# Fitting an antibody Fv to the helices and strands of a NIPSNAP protein

The surface covered by this antibody Fv was a mostly helical patch on a bacterial NIPSNAP domain-containing protein, together with an adjoining loop and parts of nearby strands. All structures and changes in binding described here were computed, and none was measured.

Target sequence: MYVSRLLFHTIPGKTGEVEKELKKLRDMVMTAGGNHARVLHTHFASLGAADAVFEQEAPDLQTLEQQIHQLTNSQEFQSWSYRMSSLLTQSPKREVYIINE

Starting binder: VH: EVQLQESGPSLVKPSQTLSLTCSVTGDSIKMNLWSWIRKFPGNKLEYMGYIDFFDDIYYHPSLKSRISITRDTSKNQYYLQLNSVTTEDTATYYCARGFFDYWGQGTSVTVSS VL: DIVLTQSPATLSVTPGDSVSLSCRASQSVGNNLHWYQQKSHESPRLLIKYTSQSFSGIPSRFSGSGSGTDFTLSINSVETEDFGMYFCQQSSSRPYTFGGGTKLEIK

In silico complex, binder last:
Amino acid sequence: MYVSRLLFHTIPGKTGEVEKELKKLRDMVMTAGGNHARVLHTHFASLGAADAVFEQEAPDLQTLEQQIHQLTNSQEFQSWSYRMSSLLTQSPKREVYIINE
Amino acid sequence: EVQLQESGPSLVKPSQTLSLTCSVTGDSIKMNLWSWIRKFPGNKLEYMGYIDFFDDIYYHPSLKSRISITRDTSKNQYYLQLNSVTTEDTATYYCARGFFDYWGQGTSVTVSS
Amino acid sequence: DIVLTQSPATLSVTPGDSVSLSCRASQSVGNNLHWYQQKSHESPRLLIKYTSQSFSGIPSRFSGSGSGTDFTLSINSVETEDFGMYFCQQSSSRPYTFGGGTKLEIK
Repeated sequence: MYVSRLLFHTIPGKTGEVEKELKKLRDMVMTAGGNHARVLHTHFASLGAADAVFEQEAPDLQTLEQQIHQLTNSQEFQSWSYRMSSLLTQSPKREVYIINE
Repeated sequence: EVQLQESGPSLVKPSQTLSLTCSVTGDSIKMNLWSWIRKFPGNKLEYMGYIDFFDDIYYHPSLKSRISITRDTSKNQYYLQLNSVTTEDTATYYCARGFFDYWGQGTSVTVSS
Repeated sequence: DIVLTQSPATLSVTPGDSVSLSCRASQSVGNNLHWYQQKSHESPRLLIKYTSQSFSGIPSRFSGSGSGTDFTLSINSVETEDFGMYFCQQSSSRPYTFGGGTKLEIK
């Protein structure tokens, strides 16, 4: 089981707006068959940490890649990407973790 | 408002590397997908590949061994390199956003001795 | 690769005529079919995205329809500025592919 995190660095004063857009991304992911998608607000963290995080689970890397490809092909994602481009200080970063239990 | 513009040499010799730049204004390449497309003599369009906001890339399988697409978000530019060109690479080269709502004006590249 | 076949290759019409351009896919592309216009010495211009959605600023005389493998671009009352090449393109499966084009010319 894998956890994928998208890490967002927001323009000052825009974090609430970014999180609103991430909730729309969550809906897109859940409609596409995604699992356990969450929008996280950073409360305490090390310097340089993301201001907001989008988290989802996948059973394997192939499933994650297929979900990302289907999502990025969609018209809704393209419109979402354009709106996000004015809210962020940098491109989102992606981290993938293996659940080791 | 969104504008893309290709720049680079108009003439390249066989076996050399073709290098093109796409300069973007009115949008940031921090997000979305950014593509290269070419139009051959005879009006045939070929999708070449893209780079996305994670720096993930896709290359057309026929070009995979000799194509490179990169970006520089600080300059709001992305780039095409095509190695080992032949006369069959003579085409007009376009950069484009997404699937493909905005296109550059195109740059004509001739490969000849 | 998904092959897109456009017909006819050339369509000769008088301004004011209404026309339909066909695009057929070698396998289903869902609604991931887009239409472009390209005039001489210009870049392609997106007309219709996702089968039937008009792109911003496109005249209402352009419309798209179809699904799966069979798609149509319709132009009501062709104007002189509409002459040129029309391409369909699919974004369902990589590599993304274009049709061979239909030339719309004055009769």

H: and L: mark the binder's heavy and light chains, while unprefixed residues belong to the target. Numbering is sequential along each chain. Each round started from the baseline, the best design up to that point.

## The heavy-chain loops and the light-chain rim

Round 1. With H:K30I/L:S92N, the binder likely ranked above the baseline. In CDR-H1, isoleucine gave up lysine's hydrogen bond to the L88 backbone but lay against L88, Q90 and S91, keeping its own backbone bond to S91. L:N92 only grazed H69 and N73. Closer packing on the target loop was a plausible cause, although the replacements were not separated. Both were carried forward.

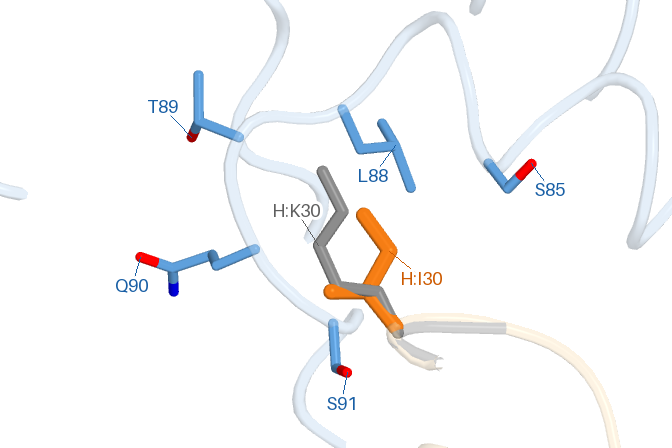
H:K30I beside L88, Q90 and S91, with the old side chain gray, the new one orange and target residues blue. Here and below, any dashes link polar atoms that lie close in one sampled model; the text follows the consensus of the predictions, so the two can differ.

Round 2 brought H:S28L/H:F53T, and the predicted hold on the target was far looser. Leucine settled against S85. In CDR-H2, threonine kept F77 and hydrogen-bonded to S81, but lost the P92 contact and a backbone bond to S91. H:D27 also let go of Y82 and S85, so the trouble could have come from either loop.

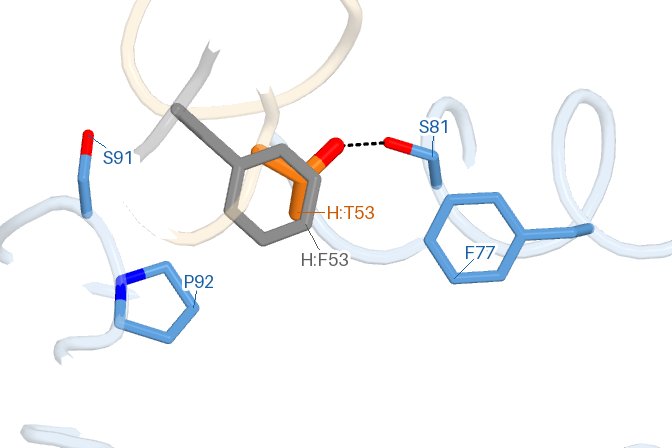
H:F53T among F77, S81, S91 and P92.

Round 3. Once H:G26Y/H:G98R was introduced, binding was expected to fall sharply relative to the baseline. The tyrosine found no lasting partner, while the CDR-H3 arginine reached Q78 and the T72 backbone. H:V2 and H:D27 came away from Y82. Glycine permits backbone shapes that other residues resist, so these bulky replacements may have strained the loops.

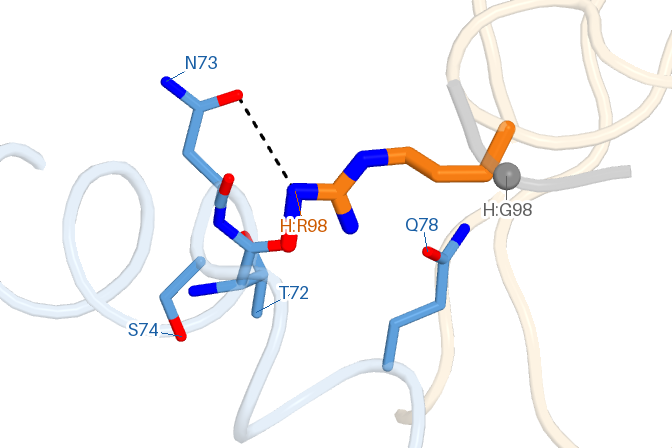
H:G98R near T72, N73 and Q78.

Round 4 flagged L:S91D/L:N92H as probably looser than the baseline. Aspartate preserved the CDR-L3 backbone hydrogen bond to N73, and histidine lost only faint contacts with H69 and N73. Those differences explained little, though partly burying a negative charge could have been costly.

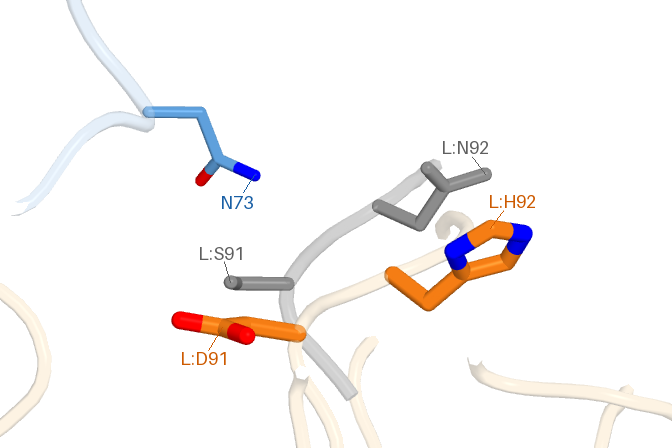
L:S91D/L:N92H next to N73.

## CDR-H1 and CDR-H2 along the target loop

Round 5. Variant H:I30V/H:F54Y/H:D56F showed a large loss in predicted affinity. H:F54 had rested against L6, P92, K93 and R94, whereas tyrosine retained only R94, perhaps because its hydroxyl suited the nonpolar surroundings poorly. Replacing H:D56 removed the salt bridge to target R94, and valine exchanged L88 and Q90 for S85. Any of these losses could have mattered.

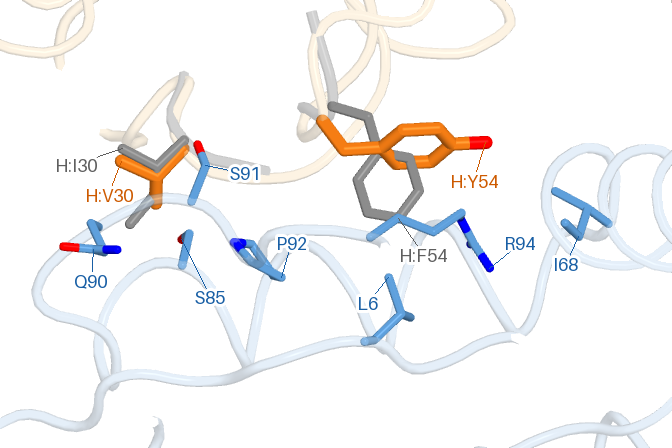
H:I30V/H:F54Y with L6, S85, Q90, S91, P92 and R94.

Round 6. If H:I30Y/H:N32Y/L:K49S was made, the prediction was much worse binding. Both tyrosines extended their reach, H:Y30 to T89 and H:Y32 to Y82, each bonding to the target backbone. However, the short framework serine scarcely reached Q75, where lysine had rested, and H:V2 and H:D27 left Y82. The contacts did not readily explain so large a drop, though the rings may have crowded CDR-H1.

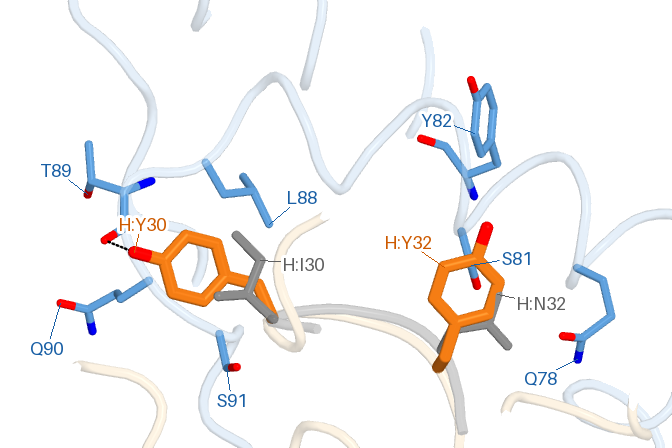
H:I30Y/H:N32Y alongside S81, Y82 and the L88 to S91 stretch.

Round 7. With H:S28R/H:L33I, the binder likely stood alongside the baseline. Arginine hydrogen-bonded to the backbone of S85, L88 and T89, while isoleucine brushed T72 and Q78. Exposed hydrogen bonds often merely replace bonds to water, which might explain the lack of benefit. Neither replacement was kept.

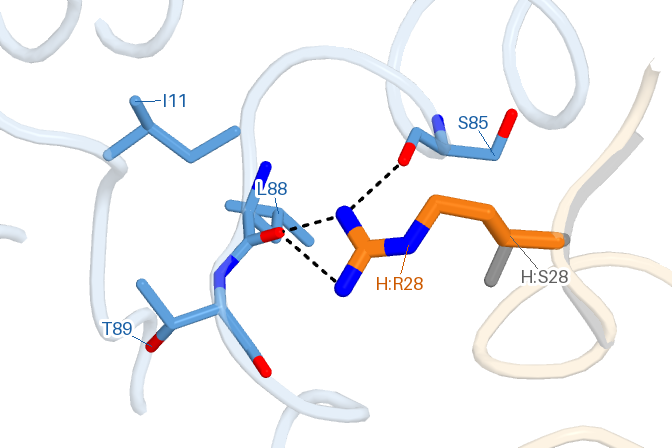
H:S28R near S85, L88 and T89.

## The light chain across the helical face

Round 8 tried H:G26A/L:Y50F, and the modelled hold was looser. Alanine, like glycine before it, only skimmed Y82. In CDR-L2, L:Y50 had lain along N73, S74 and Q75 and hydrogen-bonded to the backbone of N73 and Q75. Phenylalanine, lacking the hydroxyl, kept only the packing against Q75, and L:K49 lost its contact there.

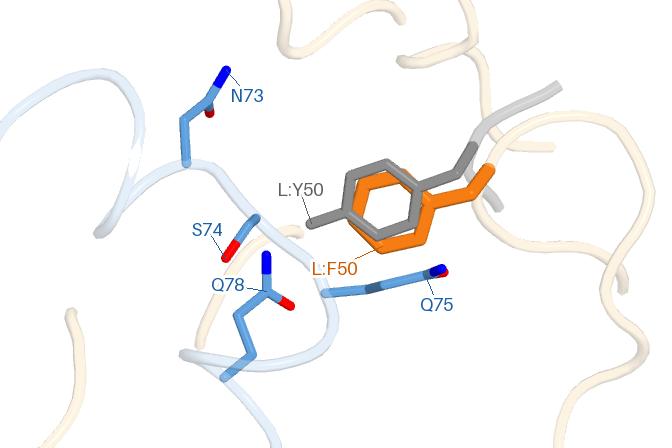
L:Y50F facing N73, S74, Q75 and Q78.

Round 9. Once H:F53I/L:Y50F was in place, binding was expected to decrease from the baseline. Isoleucine held on to P92 but lost F77 and the backbone bond to S91. L:F50 again lacked tyrosine's hydrogen bonds. The repeated setback suggested that this polar stretch favored the hydroxyl, although L:Y50F was never tested alone.

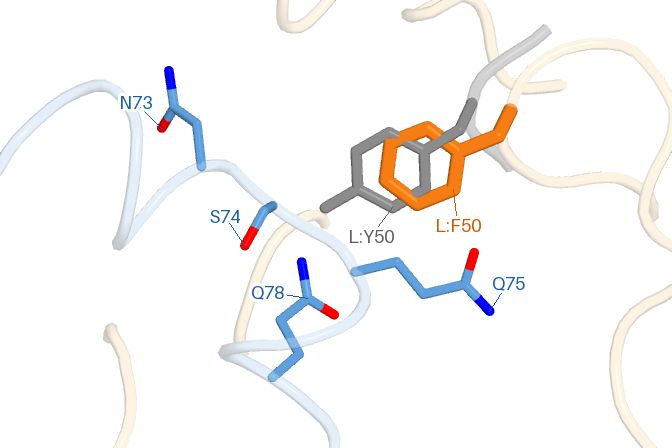
L:Y50F beside Q78 and the N73 to Q75 segment.

Round 10 flagged H:W34I/L:R94Y as probably indistinguishable from the baseline. Neither H:W34 nor its replacement made lasting contact with the target. L:R94 had only grazed E65 and H69 in this baseline, so there was apparently little to lose when tyrosine engaged neither. The pair was set aside.

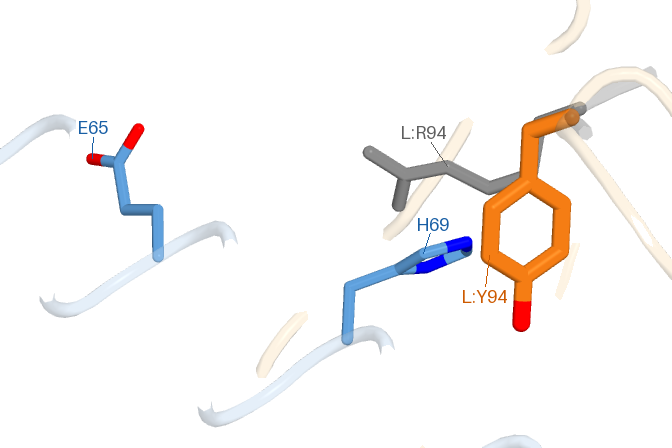
L:R94Y near E65 and H69.

## Around F77 and P92

Round 11. Variant H:D55S/L:S91T gave a gain in computed affinity. H:D55 had lacked a stable partner, but serine hydrogen-bonded to the P92 backbone through both its side chain and its main chain, and leaned on K93. Nearby, H:F54 picked up F77. L:T91 simply maintained the backbone bond to N73. A small, neutral side chain may have let CDR-H2 sit closer, though threonine could also have contributed. Both entered the baseline, even though H:D27 lost Y82 and S85, which suggested that those contacts were dispensable.

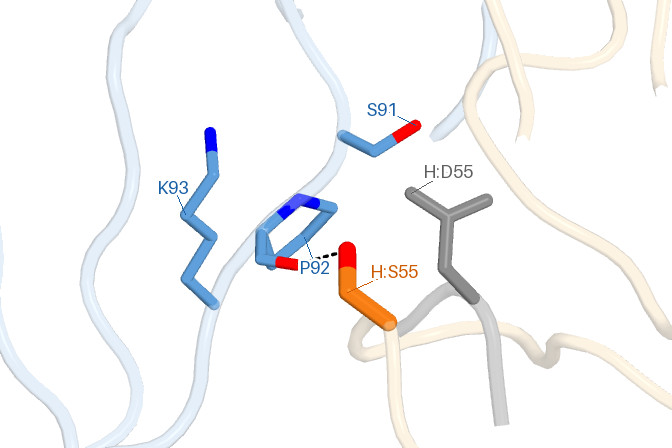
H:D55S against S91, P92 and K93.

Round 12. If H:M31R/H:F53I was made, the binder was predicted to bind far worse. Methionine had nestled among S81, M84, S85 and P92, whereas arginine engaged only S85. Isoleucine traded T72 and F77 for P92. The binder shifted on the target, and H:S55 lost its side-chain bond to P92. A charged group probably fitted methionine's partly nonpolar niche badly, but H:F53I had appeared in an earlier setback too.

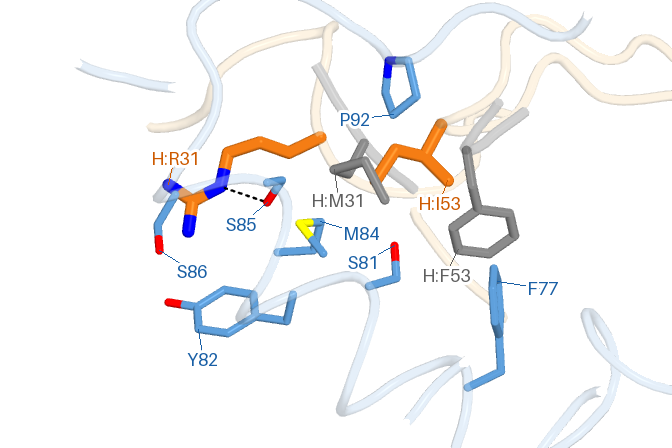
H:M31R/H:F53I among F77, S81, M84, S85 and P92.

Round 13. With H:N32R/H:D52N/H:F53P, the binder likely outranked the baseline. Arginine rested on Y82, whose ring offers a good surface for that side chain, whereas asparagine had by then lost steady contact. H:N52 lightly touched I68 and T72, and proline kept F77 while giving up T72 and S81. H:I30 also gained packing against S85 and S91, and H:M31 a backbone bond to S81. Proline may have steadied the loop, but the credit could not be divided. All three were carried forward.

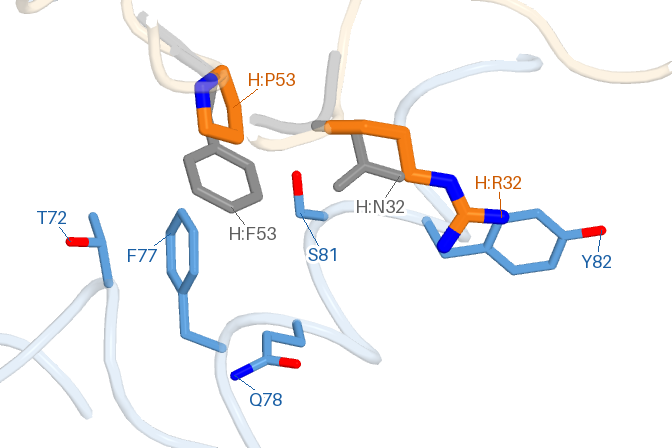
H:N32R/H:F53P with T72, F77, S81 and Y82.

Round 14 brought H:F54I/L:R94K, and the computed grip was much looser. The H:F54 ring had come to occupy a hydrophobic pocket formed by L6, L25, F77, W80 and P92. Isoleucine kept L6 and F77 and added T72, but missed the rest, apparently too short to fill the space. On the light chain, lysine stayed against H69 but lost arginine's salt bridge to E65, another possible cost.

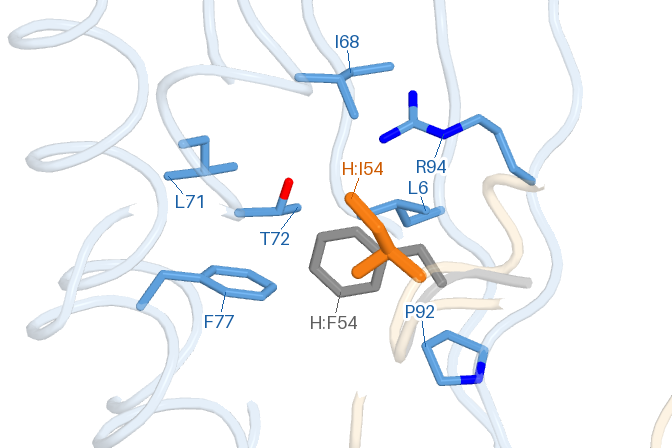
H:F54I surrounded by L6, T72, F77 and P92.

## The heavy-chain loops from N73 to P92

Round 15. Once H:I30K/H:R32G was introduced, binding was expected to drop below the baseline. The restored lysine hydrogen-bonded to the S85 and L88 backbone but packed only against Q90. Glycine made a backbone bond to S81 and gave up Y82, while H:F54 lost L25. As in round 1, CDR-H1 seemed better served by packing than by extra polar bonds.

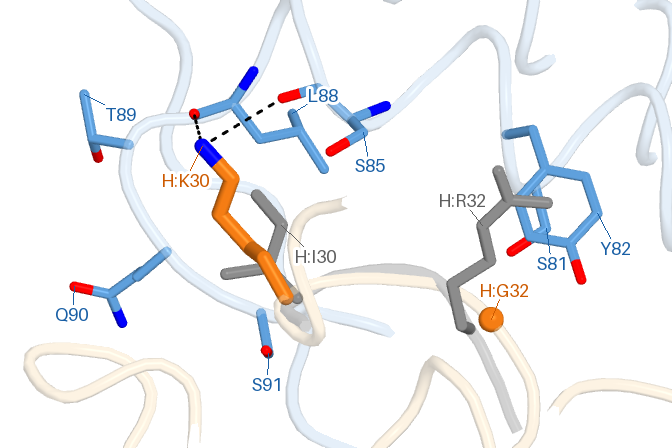
H:I30K/H:R32G near S81, Y82, S85, L88 and Q90.

Round 16 flagged H:S55T/H:F99I as probably far looser than the baseline. Threonine preserved the hydrogen bond to the P92 backbone. In CDR-H3, H:F99 had covered N73 and Q78, but isoleucine hardly reached N73, and L:Y50 lost a hydrogen bond to Q78. Removing the broad ring seemed the likelier cause, although threonine's added methyl could not be cleared.

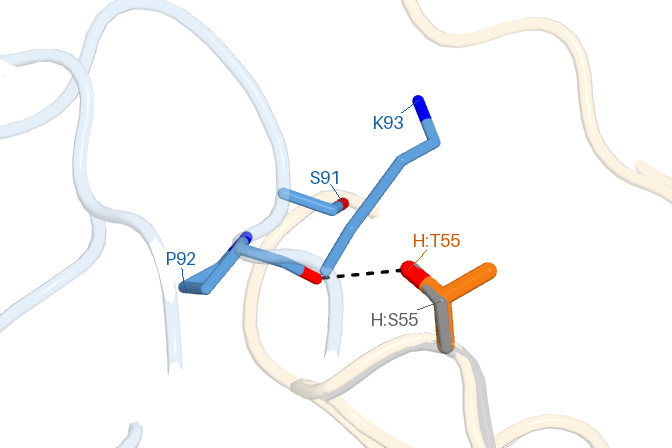
H:S55T beside S91, P92 and K93.

## The interface as a whole

The best design came from round 13 and carried H:K30I/H:N32R/H:D52N/H:F53P/H:D55S with L:S91T/L:S92N. It was predicted to bind far better than the starting Fv, and its interface was modelled with confidence.

Final binder: VH: EVQLQESGPSLVKPSQTLSLTCSVTGDSIIMRLWSWIRKFPGNKLEYMGYINPFSDIYYHPSLKSRISITRDTSKNQYYLQLNSVTTEDTATYYCARGFFDYWGQGTSVTVSS VL: DIVLTQSPATLSVTPGDSVSLSCRASQSVGNNLHWYQQKSHESPRLLIKYTSQSFSGIPSRFSGSGSGTDFTLSINSVETEDFGMYFCQQTNSRPYTFGGGTKLEIK

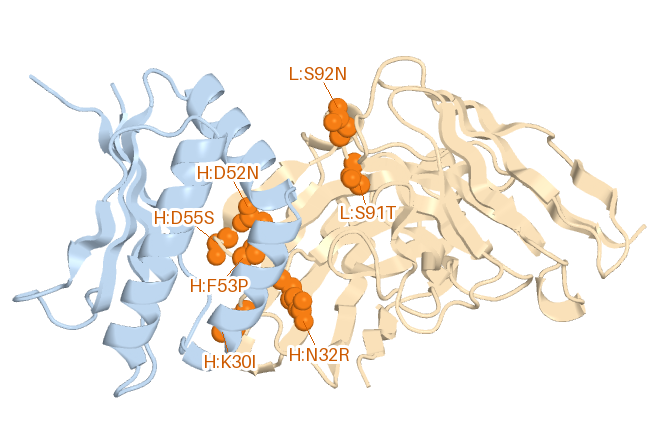
The final complex, with the target pale blue, the binder pale orange and side chains that differ from the start as orange spheres.

Because replacements always came in groups, preferences at single positions remained inferences. The predictions favored a hydrophobic heavy-chain center: phenylalanine at H:54 in the pocket by L6, F77 and W80, methionine at H:31 between M84 and P92, isoleucine at H:30 along the target loop, and phenylalanine at H:99 over N73 and Q78. Proline at H:53, a small hydrogen-bonding serine at H:55 and arginine at H:32 accompanied the gains.

Around that center, the favored design kept polar partners: H:D56 for target R94, H:R71 for S91, the L:Y50 hydroxyl and L:T91 backbone for N73, and, less certainly, L:R94 for E65. The predictions disfavored designs that put charge at H:31 or L:91, swapped the H:54 or H:99 ring for isoleucine, removed the L:50 hydroxyl, or loaded CDR-H1 with tyrosines. Above all, they favored side chains that fitted the nonpolar surfaces snugly, since new hydrogen bonds alone were no reliable sign of improvement.